# Fitting a nanobody to a helix and a strand

How do you grip a surface that offers small side chains in one place and long, charged ones right beside them? That is the problem posed by a helix and a neighbouring strand on our target, a putative iron-only hydrogenase system regulator from the Terrabacteria group. Every structure and binding outcome here is a computer prediction, with nothing measured at the bench.

Here is the target, possibly one domain of the full protein: MQSRVAVIGIIVEDPASVEALNELLHEFADIIIGRMGIPYHRRDISVISIAVDAPQDRTSALTGRIGALDGVSCRTAFSNLFFDAE

And here is our starting nanobody: EVQLLESGGGEVQPGGSLRLSCAASGFISSNDLLSWYRQAPGKQREWVSLILGPGSTDYAESVKGRFTISRDNAKNTLYLQMSSLRAEDTAVYYCAKARITRTDNEEEIGRRVWGQGTLVTVKP

Structure prediction before any mutation:
């Protein structure tokens, strides 16, 4: 199974979901290679970007669970490169 | 619009087994992410398990080794086999479906469609 690097863009509109989101990202820490978050107080949203290196099914499992959180949406952009899983 | 209907819930003694089914009114394909969630009285809904189109599965730590998710796309049905049930498994169980949309280098998981729920009660 091949691995791909990807960036997941996350918008959090409901601050009640922040704790659940952070716990979820911690659960997937083994595939996360970088994370940036910007609290945008003017609109009361948070913008989070994470970079992952994982098989596509594992990334889809993460984003599927993220998108099930109330007031949280995300989209994934994949690199064109494929790597052999280690 | 696709509708989901859970069945198979009921009362069971600790250590017992139940099999939940989730029937979809429309087609289920390899482009669908299917999941089970549960909600105990007074608590937030929690994720239990998921299955992706190719058959990859994942489970919450609290149910790993006791629950098995499966799908039968020909019957448009998702299953959850539960064994070694405990009092803390008591909850309303919901199935959920989301379409995976892919382009060359982008992926989006669509909005969840939720079932109505089926109650599982594990007697103390």

Numbering runs sequentially along each chain, rather than by an antibody scheme. At the outset, the binder's framework and CDR2 loop lie against the helix, while its CDR3 loop touches the helix and pairs with the strand.

## Round 1: Ala98Thr + Arg112Ala

If you make Ala98Thr + Arg112Ala, predicted binding goes up. In CDR3, position 112 gives up a hydrogen bond to the backbone of target Gly64 but still rests on Ala68, while Thr98 grazes Gly64. Binder Trp114 now reaches target Ala68, and binder Ile109 shifts from Gly64 to Cys74. Removing the arginine may let its neighbours settle, though we cannot separate the edits. We keep both.

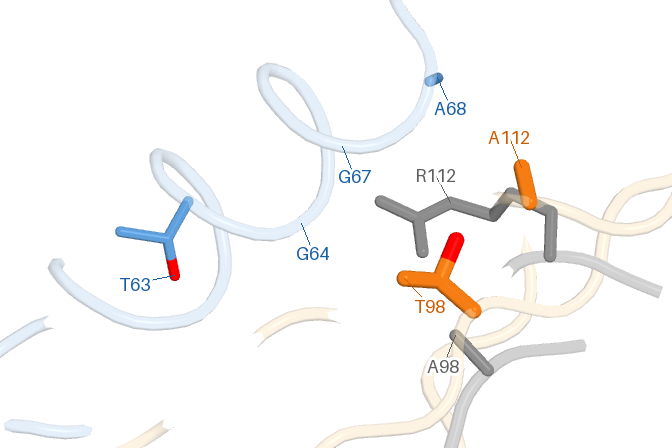
Arg112Ala and Ala98Thr near target Gly64 and Ala68, with old side chains gray, new ones orange and target residues blue. These views use one predicted model apiece and draw its polar contacts as dashes; the text goes by what most predictions agree on, which may be fewer bonds.

## Round 2: Arg111Lys + Ala112Gly

For Arg111Lys + Ala112Gly, the computed consequence is a loss of binding. Position 111 loses its faint touch on target Gly67, and Gly112 leaves target Ala68, only brushing Gly67. The missing methyl group, or a floppier backbone, could be responsible. Neither edit stays.

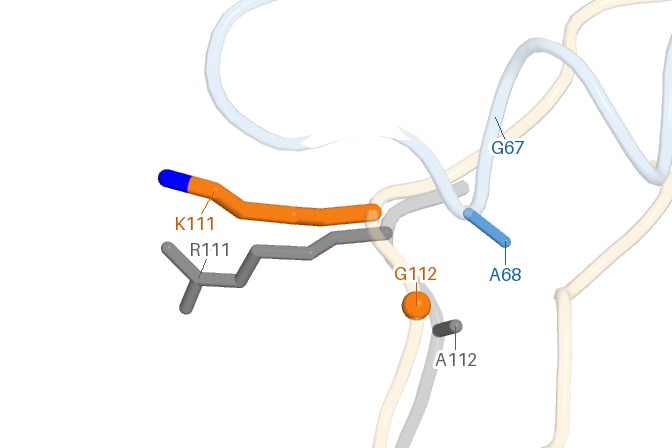
Ala112Gly and Arg111Lys beside target Gly67 and Ala68.

## Round 3: Leu50Tyr + Arg102Ile

The Leu50Tyr + Arg102Ile variant is predicted to perform far worse than the running best. Beforehand, Leu50 in CDR2 sits against target Ala61 and Arg65, and Arg102 in CDR3 skims Gln56 and Ser60. The variant cannot be placed reliably on the target, so we have no new contacts to read. Crowding by tyrosine is only a guess, and we drop the pair.

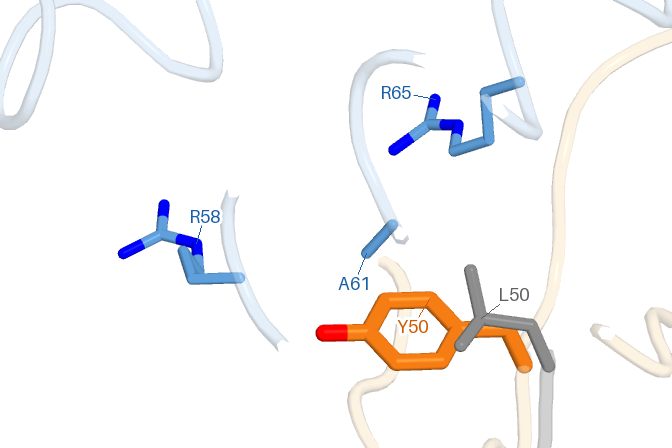
Leu50Tyr with target Arg58, Ala61 and Arg65.

## Round 4: Ile109Thr

Ile109Thr stabilizes the modelled complex. Isoleucine leans on target Thr63 and Cys74, whereas threonine stays against Thr63 and hydrogen bonds to it. A smaller, still branched side chain with a hydroxyl seems to suit this polar neighbour. This becomes the running best.

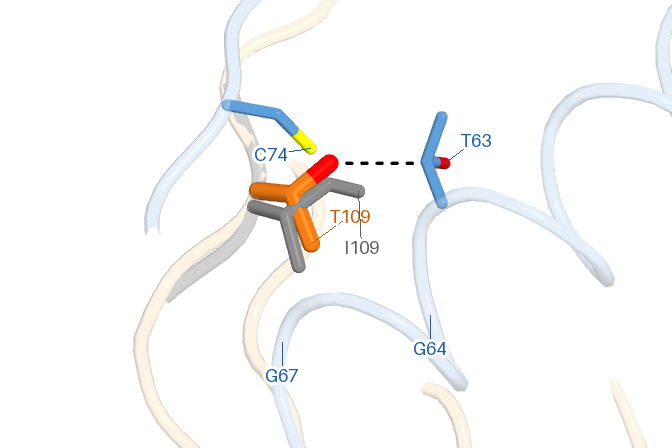
Ile109Thr beside target Thr63 and Cys74.

## Round 5: Ile100Met + Thr109Arg

Make Ile100Met + Thr109Arg, and predicted binding drops sharply. In CDR3, Met100 just grazes target Ser60, as isoleucine does. Arg109 keeps the bond to target Thr63, presses on Gly64 and Cys74, and bonds to the backbones of Ser60 and Cys74. These added contacts do not explain the loss, although confining a large, charged group may be costly. We keep neither edit.

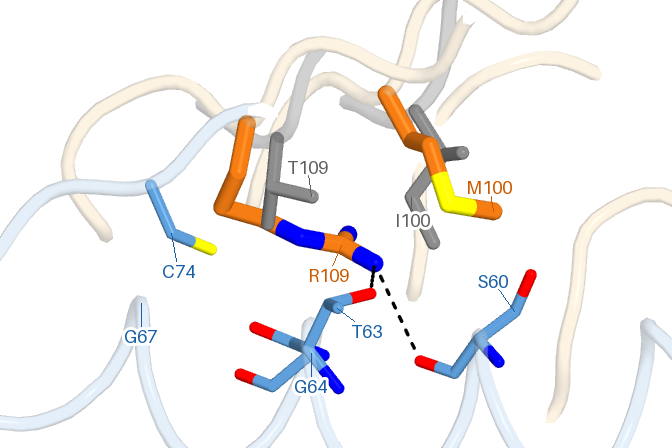
Thr109Arg and Ile100Met among target Ser60, Thr63, Gly64 and Cys74.

## Round 6: Asp104Ala + Arg111Met

Asp104Ala + Arg111Met brings a loss in predicted complex formation. Position 104 bonds to target Arg4 through its backbone, which alanine preserves. Position 111 trades a light touch on target Gly67 for packing against Gly71. The contacts show no clear cause, though both edits strip a charge from CDR3. The running best stands.

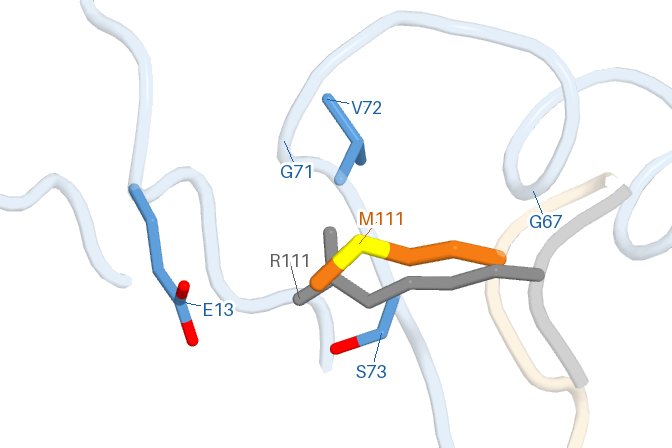
Arg111Met near target Gly67 and Gly71.

## Round 7: Asn105Trp + Arg111Tyr

Against the target, Asn105Trp + Arg111Tyr is expected to do worse than the running best. Trp105 retains the backbone pairing with target Phe78 but loses asparagine's hydrogen bonds to Arg4 and Asn80. Tyr111 gains a bond to target Glu13 and lies along Gly71, Val72 and Ser73. Plausibly the small amide is worth more than those additions. We set both edits aside.

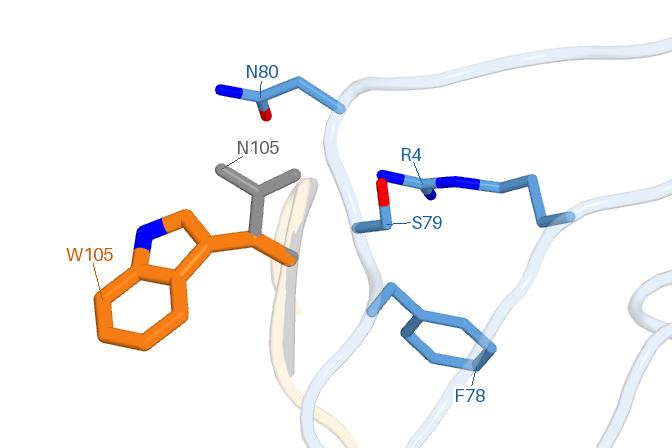
Asn105Trp with target Arg4, Phe78 and Asn80.

## Round 8: Leu52Lys + Glu108Gln

Leu52Lys + Glu108Gln destabilizes the computed complex. Leu52 lies against target Asp57 and Ser60. Lysine forms a salt bridge with that aspartate, but binder Ser56 loses its hydrogen bond to it. Gln108 still touches target Arg75, without glutamate's salt bridge. The new ion pair may not repay what is given up, and neither edit goes forward.

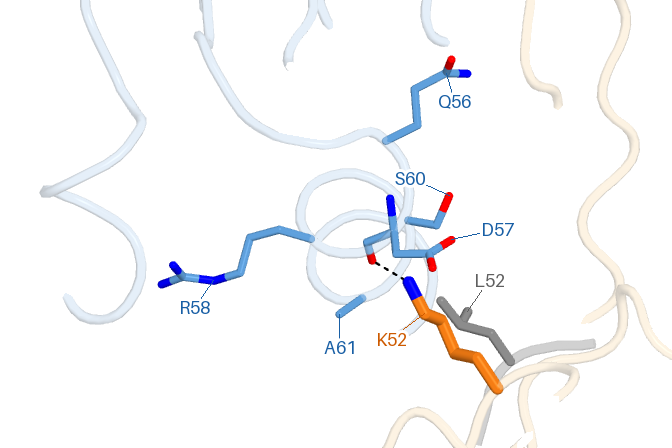
Leu52Lys beside target Asp57 and Ser60.

## Round 9: Pro54Gly + Ile100Leu

With Pro54Gly + Ile100Leu, predicted binding rises. Position 54 in CDR2 has no lasting target contact either way, while Leu100 settles onto target Ser60, which isoleucine only brushes. Elsewhere, binder Leu52 leaves Ser60, binder Glu107 leaves Phe78, and binder Thr109 loses its bond to Thr63. Leucine's shape may fit better, or glycine may relax its loop. We carry both forward.

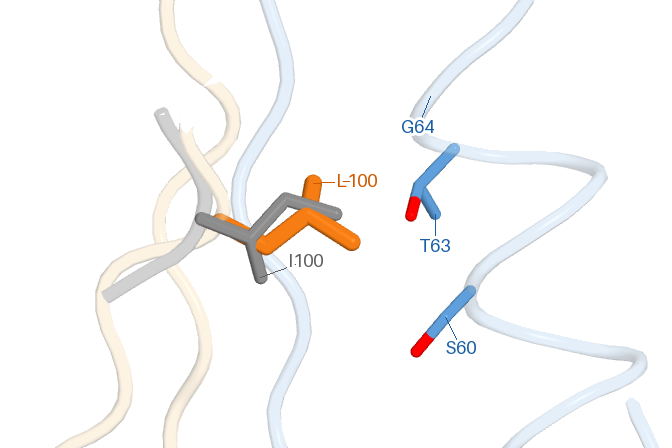
Ile100Leu near target Ser60, Thr63 and Gly64.

## Round 10: Arg102Leu + Glu108Asp

Arg102Leu + Glu108Asp makes essentially no difference to predicted binding. Position 102 swaps glancing contacts with target Gln56 and Ser60 for a hydrophobic one with Phe78. Asp108 forms a salt bridge with target Arg75, which glutamate at this stage simply lies against. Both look attractive, yet together they bring no clear gain, so the running best is unchanged.

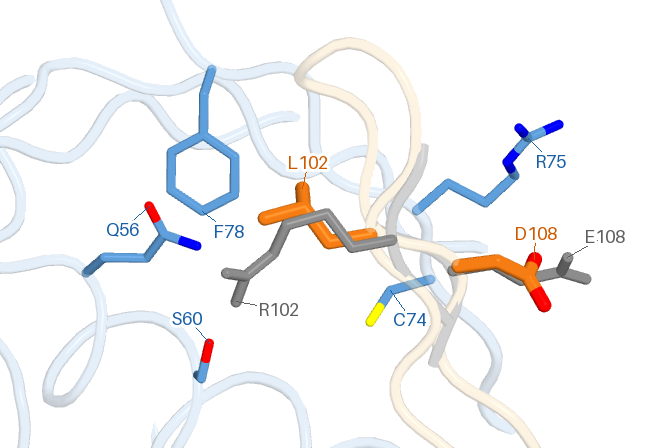
Arg102Leu and Glu108Asp with target Gln56, Arg75 and Phe78.

## Round 11: Glu107Leu + Glu108Val

The Glu107Leu + Glu108Val variant is computed to perform on par with the running best. Position 107 exchanges hydrogen bonds to target Ser60 and Thr63 for packing against Thr63 and Phe78, and its backbone stays paired with Thr76. Val108 remains against target Arg75, and binder Thr109 regains its bond to Thr63. Nonpolar contact may offset the lost polar bonds. We do not adopt the pair.

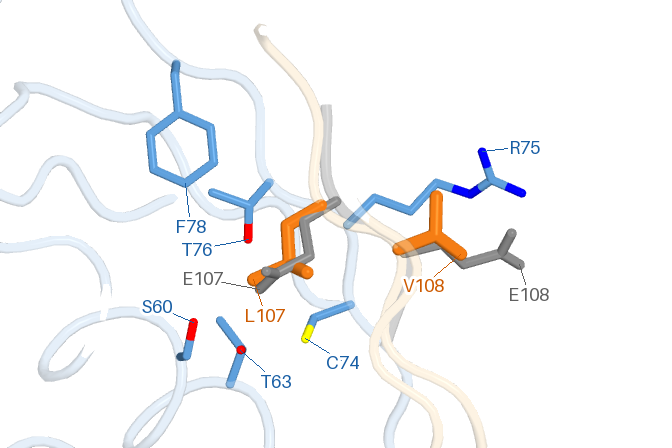
Glu107Leu and Glu108Val among target Thr63, Arg75, Thr76 and Phe78.

## Round 12: Leu100Asn + Arg102Leu

Leu100Asn + Arg102Leu strongly destabilizes the modelled complex. Asn100 loses hold of target Ser60, Leu102 merely skims Gln56, and binder Thr109 moves its packing from Cys74 to Thr63. Since Arg102Leu is tolerated in round 10, albeit with another partner, suspicion falls on the polar replacement at 100. Both are discarded.

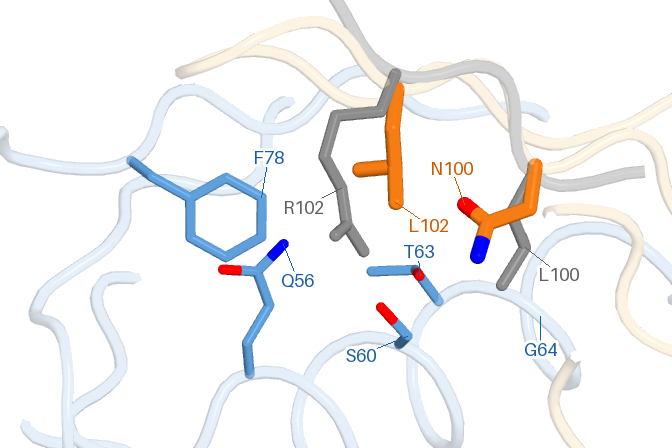
Arg102Leu and Leu100Asn near target Gln56, Ser60 and Thr63.

## Round 13: Glu108Arg

If you make Glu108Arg, predicted binding stays about where it is. Arginine lies against target Arg75 as glutamate does, now putting two positive charges close together, and binder Leu52 returns to Ser60. Tolerating a reversal suggests that charge matters little at 108. We stay with glutamate.

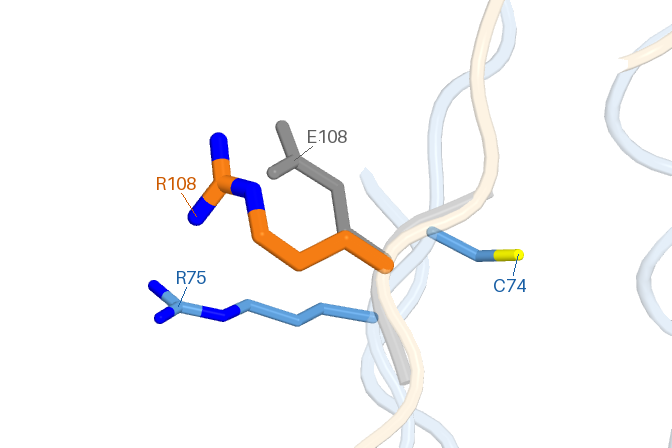
Glu108Arg beside target Cys74 and Arg75.

## Round 14: Thr98Leu + Thr109His

For Thr98Leu + Thr109His, the prediction is a large loss of binding. Thr98 only grazes target Gly64, but both new side chains press on Gly67. His109 still bonds to target Cys74, though threonine's backbone-to-backbone pairing is gone. Binder Ala112 also loses its backbone bond to Gly67 and its contact with Ala68. Extra bulk probably displaces this stretch of CDR3, and the threonines stay.

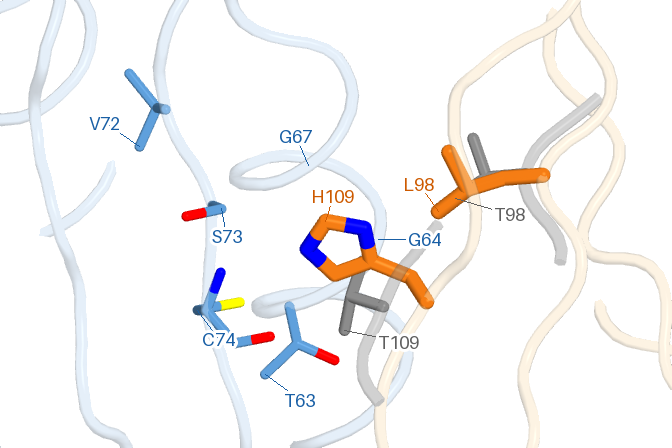
Thr109His and Thr98Leu around target Gly64, Gly67 and Cys74.

## Round 15: Leu33Asn + Leu52Thr

The Leu33Asn + Leu52Thr variant is predicted to fare far worse than the running best. Leu33 in CDR1 lightly touches target Ser60, Ala61 and Gly64, whereas asparagine bonds to the Ser60 backbone. Thr52 keeps contact with target Asp57, adds a hydrogen bond to it and reaches Ala61. Polar groups must shed water to make such bonds, so they may be poor substitutes for leucine here. We retain both leucines.

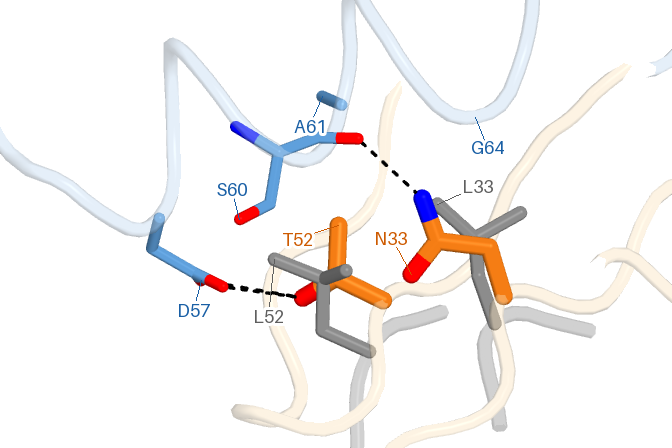
Leu52Thr and Leu33Asn with target Asp57, Ser60 and Ala61.

## Round 16: Ser56Ala

Ser56Ala leaves the computed stability of the complex about the same. This CDR2 position loses its hydrogen bond to target Asp57 but stays in contact, suggesting that the hydroxyl contributes little. The edit is not kept.

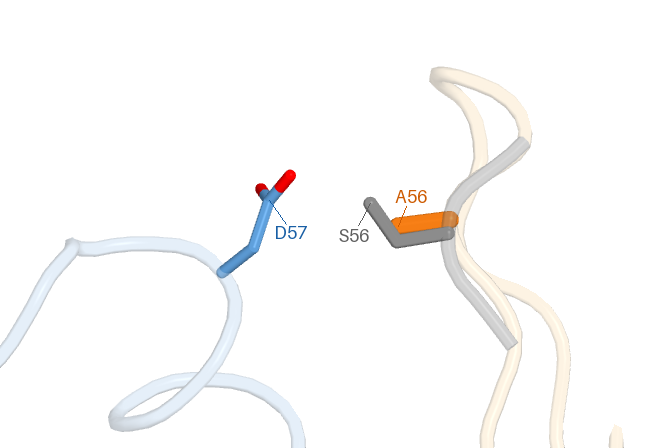
Ser56Ala beside target Asp57.

## Round 17: Ser56Arg + Arg102Tyr

Make Ser56Arg + Arg102Tyr, and predicted binding goes up. Arg56 replaces the hydrogen bond to target Asp57 with a salt bridge, and lies against target Arg58 despite their like charges. Where Arg102 only skims the surface, tyrosine bonds to target Arg4 and rests on Gln56 and Phe78. Binder Leu52 also regains Ser60. The ion pair, the aromatic ring or both could account for the gain, and we keep both edits.

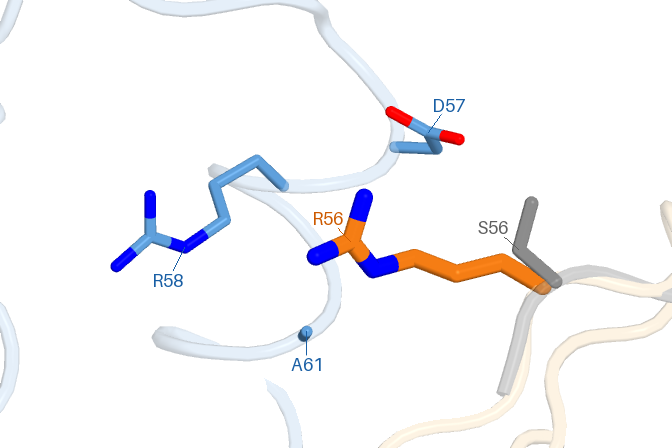
Ser56Arg near target Asp57 and Arg58.

## What this target wants from a binder

The best design of the series carries Pro54Gly + Ser56Arg + Ala98Thr + Ile100Leu + Arg102Tyr + Ile109Thr + Arg112Ala. Its interface is modelled with confidence, and it is predicted to bind far better than the start.

Here is its sequence: EVQLLESGGGEVQPGGSLRLSCAASGFISSNDLLSWYRQAPGKQREWVSLILGGGRTDYAESVKGRFTISRDNAKNTLYLQMSSLRAEDTAVYYCAKTRLTYTDNEEETGRAVWGQGTLVTVKP

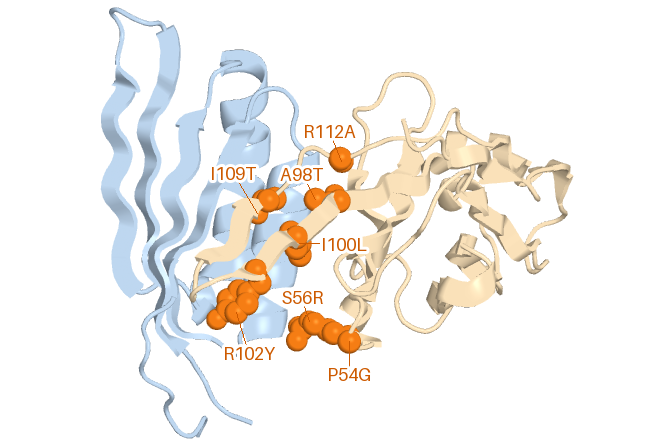
The whole final complex, with the target pale blue, the binder pale orange and side chains that differ from the start as orange spheres.

Along the target helix, the predictions favor nonpolar cover. The binder's Tyr37, Ala112 and Trp114 meet Ala68, its Trp47 and Leu50 meet Arg65, and its Leu52 and Leu100 meet Ser60. Along the strand, they favor backbone pairing from binder positions 105 and 107, with asparagine at 105 to reach target Arg4 and Asn80.

At binder position 109 they favor a compact threonine, the only gain traced to a single edit. Arginine at 56, facing target Asp57, and tyrosine at 102, against target Phe78, are favored as a pair. Position 108 appears to accept either charge.

The things to avoid come from paired edits, so hold them more loosely: bulk at binder positions 50, 98, 105 and 109, polar replacements for the leucines at 33, 52 and 100, glycine at 112, and replacing Arg111. Above all, the predictions favor side chains that fit the space available over ones that simply add hydrogen bonds.